The target was a YCII-related domain-containing protein from Actinomycetes, possibly a single domain of it: MRYLLTLHMNPTLWATLTDEQKNGVYEGHGAFIKLVTESGEMVETKALAEPAETTTVQVKDGVAHTKTGGFVESDAFLCGYYIVDVESEARAVELAAKIPDAQYTAVEVRKIVHEG

The starting binder was a 124-residue nanobody: AVQLQASGGGFVQPGGSLRLSCAASGFEFDYFSMGWFRQAPGKEREFVSYIDLLDDKTYYEDSVKGRFTISRDNSKNTVYLQMNSLRAEDTATYYCAAVNGSKPQFPMEGYHYWGQGTQVTVSS

The predicted pose of the binder on its target:
């Protein structure tokens, strides 16, 4: 079963972290990547651009309108993800808890219900 | 404190060879992929080479492919760049950098830790 684990960046919160805490986040992601790759559960991972480099598109009366930033406004933004292939939702949740972002912001565990 | 100490630069004639080293401390080296970048005077810093944390797969910028070899020794917390068949265009300050991803990271903005650099000068 495949799950999307979404990562969120809260810039205000991040600015309050010490260098040691930030280094822990970097190391924690490296450790997580090794773990899920060695277990065969890794499918892919990506880091995503900040809202300043994000374009939202809406079509009204056949005309495309654009704005800079994400569609949903929030204190945190989607900054990356993992896709994992696991035997259960419980395993997906267990893995999400090992991602350092779970300690500071949150990790969403989303089942992939259809693949192209 | 995190440190990446690059060394091994110097003066060399065209066609010569140099081996750069980058010793890491203050972080878990095994959890990071490593890259080499270079910056010539008046130019932007550019990607040279990358080695993955998981399986030592390597990637090279086209102009150095076949001449440069990146390698790592996790027991020594060190990444290397063997530079052969050096040309005047290879003259630059060479920087090592660390990133927590397992995919090639070409843009410098993705790297978390940087070394101070070592100068390579290729001239007759």
């Amino acid at each position: 079963m495949r799950y999307l684990l979404t990562l969120h960046m809260n810039p205000t919160l991040w600015a309050t972290l010490t260098d040691e805490q930030k280094n822990g986040v970097y190391e924690g992601h490296g450790a997580f990547i090794k773990l899920v790759t060695e277990s065969g559960e890794m499918v892919e991972t990506k880091a995503l651009a900040e809202p300043a480099e994000t374009t939202t598109v809406q079509v009204k009366d056949g005309v495309a309108h654009t704005k800079t930033g994400g569609f949903v406004e929030s204190d945190a933004f989607l900054c990356g993800y993992y896709i994992v292939d696991v035997e259960s939702e419980a395993r997906a949740v267990e893995l999400a808890a090992k991602i350092p972002d779970a300690q500071y912001t949150a990790v969403e565990v989303r089942k992939i219900v259809h693949e192209g | 404190a995190v440190q990446l100490q690059a060394s091994g630069g110097g003066f060399v004639q065209p066609g010569g060879s140099l081996r750069l080293s980058c010793a890491a401390s203050g972080f878990e080296f095994d959890y990071f992929s490593m890259g080499w970048f270079r910056q010539a005077p008046g130019k932007e810093r550019e990607f040279v080479s990358y080695i993955d944390l998981l399986d030592d797969k390597t990637y090279y910028e086209d102009s150095v492919k076949g001449r440069f070899t990146i390698s790592r020794d996790n027991s020594k917390n060190t990444v290397y760049l063997q530079m052969n068949s050096l040309r005047a265009e290879d003259t630059a300050t060479y920087y090592c950098a660390a990133v927590n991803g397992s995919k090639p990271q070409f843009p410098m903005e993705g790297y978390h830790y940087w070394g101070q650099g070592t100068q390579v000068t290729v001239s007759s």

The site lay on a helical stretch of the target, from N23 to T37. In the binder's CDR1, E28 and F32 met target E27, F32 also touched Y26, and Y31 lay across G30, A31 and K34. In CDR2, L53 and L54 rested against target K34, with L54 reaching T37. In CDR3, N100, H112 and Y113 gathered around target Y26.

Numbering is sequential along each chain and follows no antibody scheme. Nothing was measured in the lab, so all structures and effects on binding are a model's predictions. Each mutant was made from and compared with the current lead, initially the starting nanobody.

## Mutant 1: position 100

N100->V was predicted to impair binding. The asparagine had hydrogen-bonded to the backbone of target Y26, which a valine side chain cannot do. That loss may have mattered in this background, but the mutant had no reliable pose to confirm it.

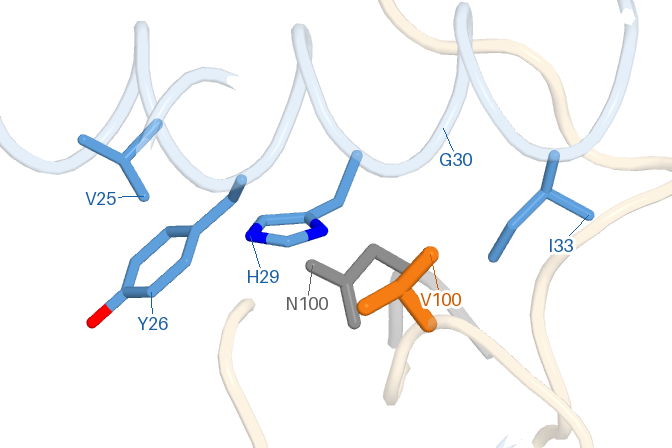
N100->V beside target Y26, H29 and G30, with the old side chain gray, the new one orange and target residues blue. Each close-up shows one of several predicted models, with close polar atoms joined by dashes; the text counts only contacts that most of the models share.

## Mutant 2: position 28

E28->Y was expected to give a much weaker binder. E28 had rested against target E27 and made a backbone hydrogen bond to it. A bulky ring may fit poorly there, although the model could not place this mutant with confidence.

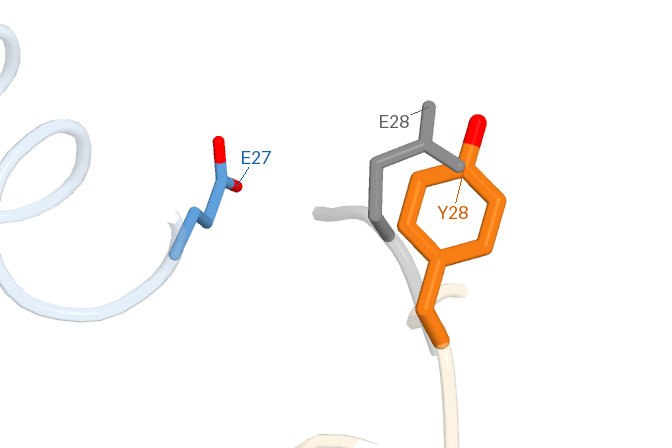
E28->Y next to target E27.

## Mutant 3: positions 31 and 112

Y31->I + H112->Q was predicted to be very harmful. It removed two rings, one covering target G30, A31 and K34 and the other leaning on target Y26. No dependable pose emerged, and either loss could have been responsible.

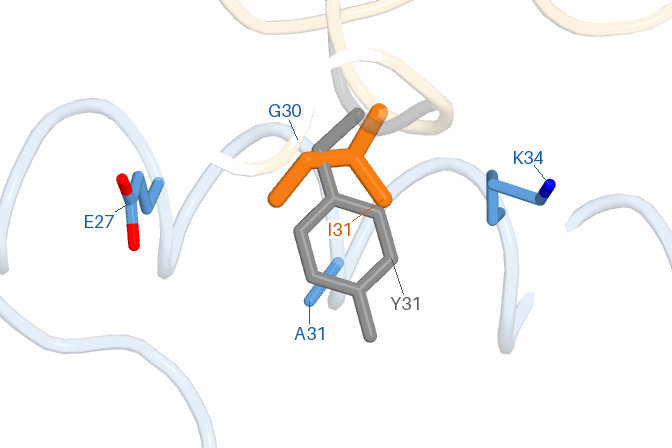
Y31->I laid onto the earlier design's pose, near target G30, A31 and K34.

## Mutant 4: position 53

With L53->F, predicted affinity was far lower. The leucine had packed against target K34, whose long carbon chain suits a hydrophobic neighbour. Phenylalanine is also hydrophobic, and without a trustworthy pose the contacts did not explain the drop.

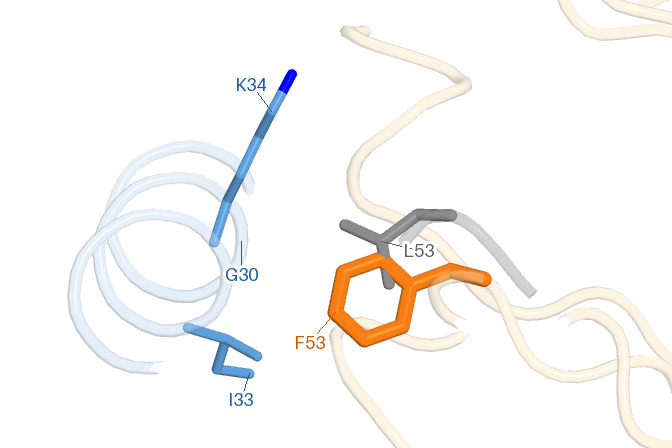
L53->F beside target G30, I33 and K34.

## Mutant 5: positions 53 and 100

L53->Q + N100->I was predicted to diminish binding sharply. The residue beside target K34 became polar, while the one bonded to the target Y26 backbone became nonpolar. Both contacts may have suffered, but the new arrangement was uncertain.

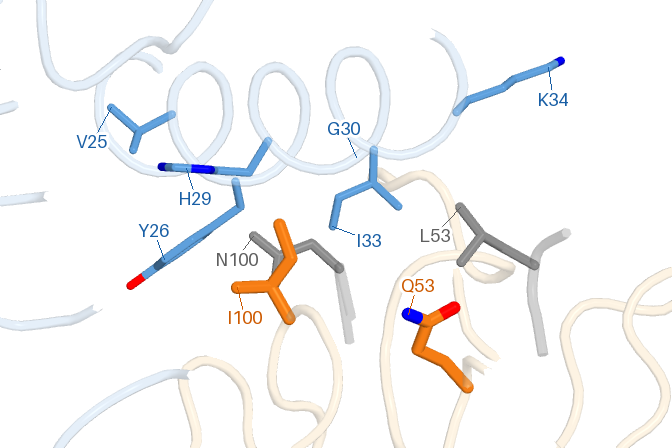
L53->Q + N100->I with target Y26, H29, I33 and K34.

## Mutant 6: positions 26, 31 and 101

G26->L + Y31->K + G101->A was expected to make a far weaker binder. The two binder glycines had only grazed target E27 and I33, respectively. Replacing them could have strained the loops, and a lysine at 31 could have been repelled by target K34. No reliable pose was available to check either idea.

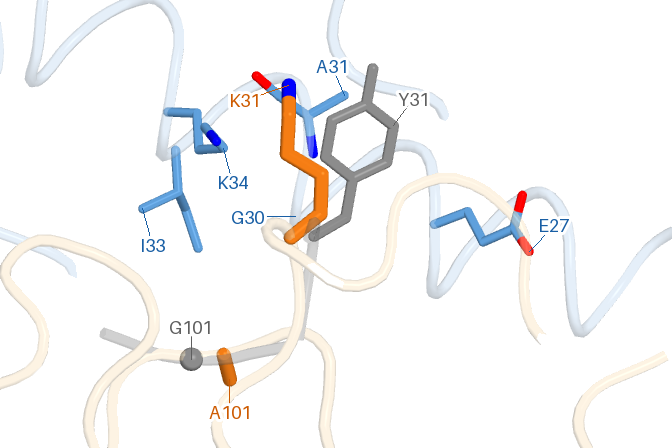
Y31->K + G101->A laid onto the earlier design's pose, near target G30, I33 and K34.

## Mutant 7: positions 53, 100 and 112

L53->F + N100->V + H112->L was predicted to impair binding severely. It combined two substitutions that had each fared poorly alone with the loss of the histidine ring on target Y26. The complex was too uncertain to show what L112 did.

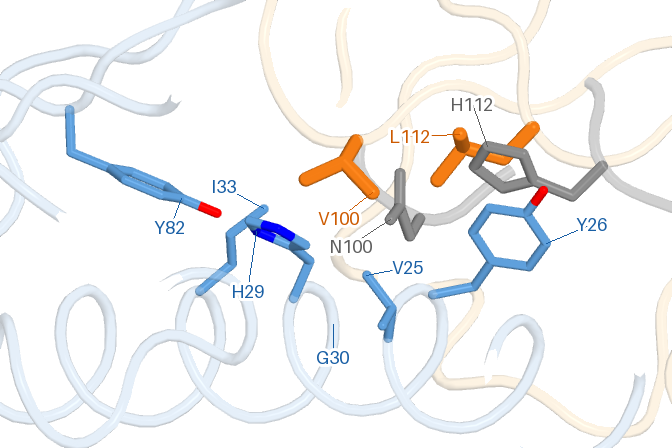
N100->V + H112->L among target Y26, H29 and Y82.

## Mutant 8: positions 53, 100 and 113

For L53->H + N100->S + Y113->V, predicted affinity was much lower. Binder Y113 had hydrogen-bonded to target N23 and packed against N23 and Y26, and valine lacks both its reach and its hydroxyl. With two other contact residues changed and no settled pose, the cause could not be isolated.

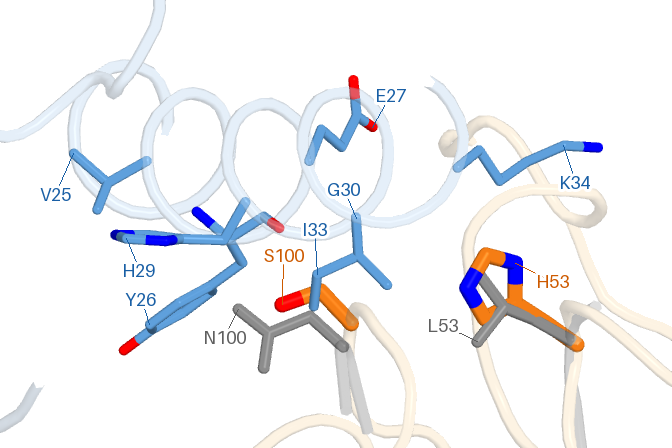
L53->H + N100->S laid onto the earlier design's pose, near target Y26, G30 and K34.

## Mutant 9: positions 54, 102 and 113

L54->E + S102->Y + Y113->I was predicted to be harmful. A charge replaced the leucine on target K34 and T37, a large ring replaced a serine that just brushed I33, and the tyrosine bonded to N23 was gone. Any of these might have hurt, and the binder's placement was unresolved.

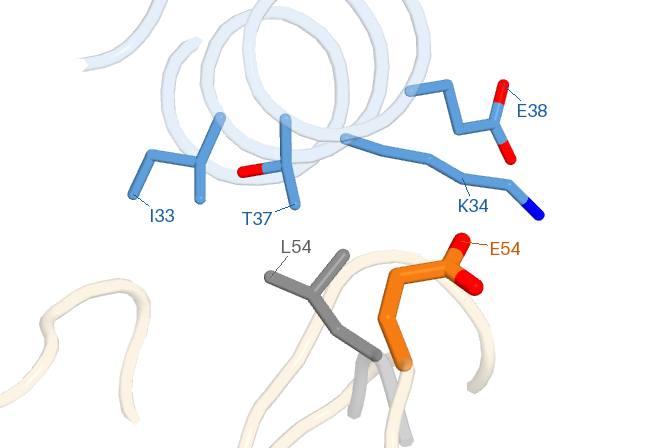
L54->E beside target K34, T37 and E38.

## Mutant 10: positions 31, 54 and 112

Y31->V + L54->Y + H112->L was predicted to diminish binding greatly. As in mutant 3, the rings on target G30 and Y26 were removed, this time with extra bulk near T37. No convincing pose was found, and the starting nanobody remained the current lead.

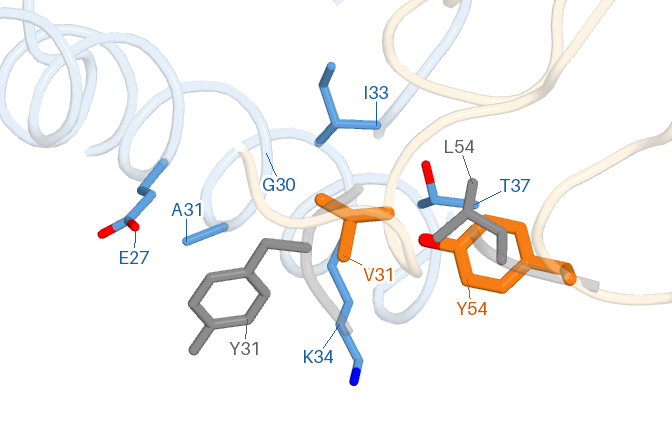
Y31->V + L54->Y along target G30, A31, K34 and T37.

## Mutant 11: position 28

E28->T was predicted to improve binding, and this mutant became the current lead. Threonine kept the packing and backbone hydrogen bond with target E27 and added a further hydrogen bond to it. A small hydroxyl side chain probably suits that glutamate better than another negative charge or the much larger tyrosine of mutant 2.

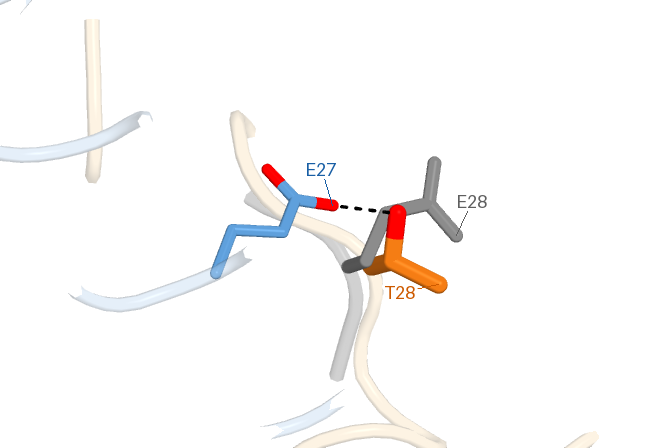
E28->T next to target E27.

## Mutant 12: positions 32, 103 and 112

F32->Y + K103->Q + H112->R was expected to give a weaker binder than the T28 lead and was not kept. Binder Y32 and R112 retained their predecessors' packing partners. Q103 removed a positive charge near target K46, packed against that lysine, and hydrogen-bonded to it and to the target T45 backbone.

Elsewhere, however, binder N100 traded its hydrogen bond to target Y26 for simple packing, and Y113 lost contact with Y26. The disturbance around that tyrosine may have outweighed the gains at the edge of the site.

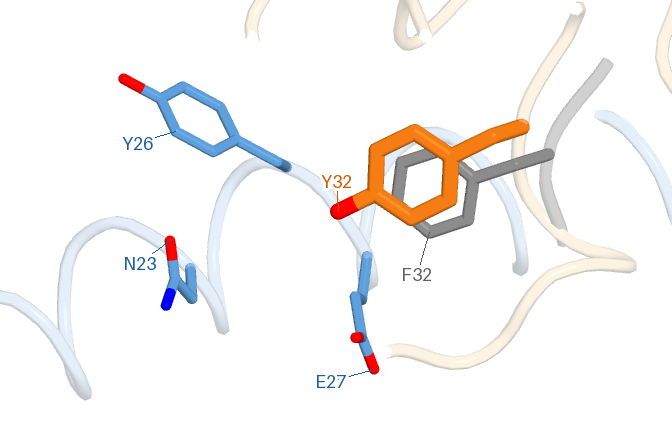
F32->Y beside target N23, Y26 and E27.

## Mutant 13: positions 100 and 107

N100->V + P107->R was predicted to boost binding, and both substitutions joined T28 in the current lead. V100 gave up the backbone hydrogen bond but packed against the target's Y26 and H29, whose rings suit a nonpolar neighbour. R107 only skimmed target E53, whereas the proline had made no lasting contact. Binder L53 also gained packing on target G30 and K34 relative to the previous lead.

N100->V alone had been predicted to be harmful in the starting nanobody, so its effect seemed to depend on T28, R107 or both. Neither new substitution could be credited alone.

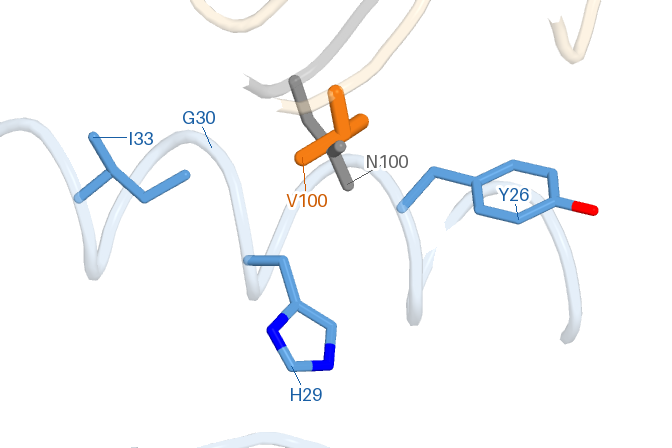
N100->V among target Y26, H29, G30 and I33.

## Mutant 14: positions 52, 53 and 57

D52->N + L53->F + K57->S was predicted to be harmless but no real help, so the current lead stayed. F53 kept the leucine's contacts with target G30 and I33 but not K34, and binder Y31 lost a contact with target E27. Positions 52 and 57 had no persistent target contact before or after. The contrast with mutant 4 suggested that tolerance for F53 depended on the surrounding sequence.

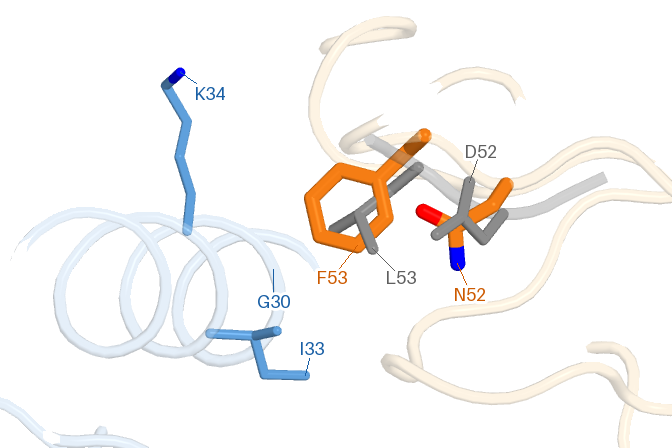
D52->N + L53->F with target G30, I33 and K34.

## Mutant 15: positions 52, 53 and 106

With D52->N + L53->F + F106->T, predicted affinity was higher, and all three entered the current lead. F53 again sat on target G30 and I33, while binder Y31 lost its packing against K34. Neither position 52 nor 106 held a steady contact with the target, before or after.

Comparison with mutant 14 pointed to T106, or to keeping K57, as the difference. The contacts did not explain the gain, though an effect on CDR3 shape was possible.

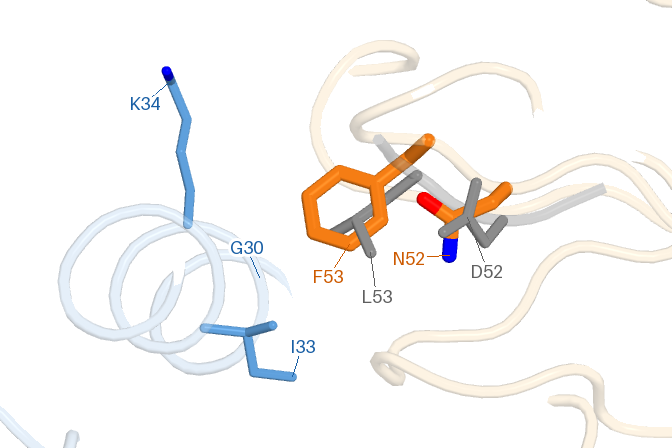
D52->N + L53->F shown against target G30, I33 and K34.

## Mutant 16: positions 53 and 100

F53->S + V100->T was predicted to be strongly harmful and was not kept. Serine lost the hold on target G30 and I33, while T100 touched G30 instead of Y26 and H29. Binder T28 also stopped packing against target E27. Making both positions polar probably dismantled a hydrophobic patch, though their shares could not be separated.

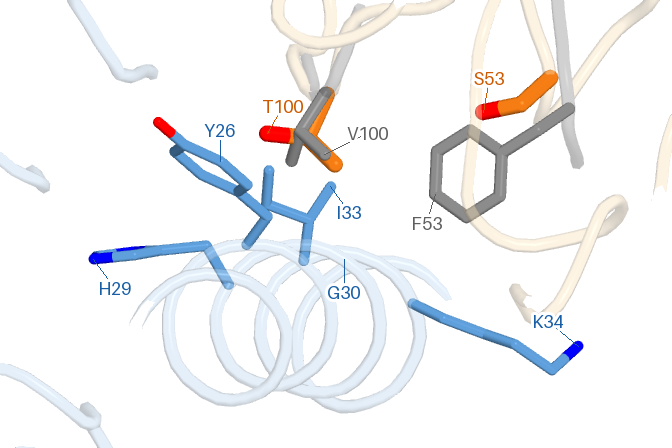
F53->S + V100->T near target Y26, H29, G30 and I33.

## The overall best design

Mutant 15 ranked highest, with predicted affinity far above that of the start. It carried E28->T + D52->N + L53->F + N100->V + F106->T + P107->R, and its interface was modelled with confidence.

Its sequence was: AVQLQASGGGFVQPGGSLRLSCAASGFTFDYFSMGWFRQAPGKEREFVSYINFLDDKTYYEDSVKGRFTISRDNSKNTVYLQMNSLRAEDTATYYCAAVVGSKPQTRMEGYHYWGQGTQVTVSS

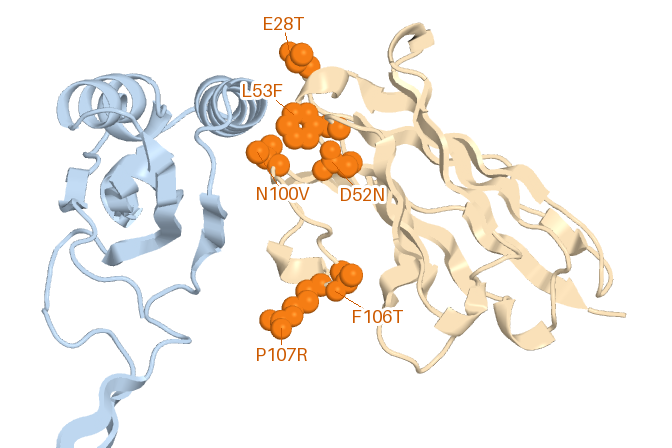
The whole final complex, with the target pale blue, the binder pale orange and side chains that differ from the start as orange spheres.

## What this target wants from a binder

The predictions favored nonpolar and aromatic cover along the helical site, with hydrogen bonds to target E27 and N23. At binder position 28, that meant a small hydroxyl side chain. Target Y26 was surrounded by binder F32, V100, H112 and Y113, with Y113 also bonding to N23. Further along, binder Y31 covered target G30 and A31, F53 covered G30 and I33, and L54 met K34 and T37.

The predictions argued against an acidic or bulky residue at 28, and against small polar residues at 53 and 100 together. Every mutant that replaced Y31, L54, H112 or Y113 fared worse, although none of those positions was tested alone. F53 and V100 belonged to the best combination, yet each was predicted to impair binding when placed alone in the starting nanobody, so they should be judged together with the rest of the loops.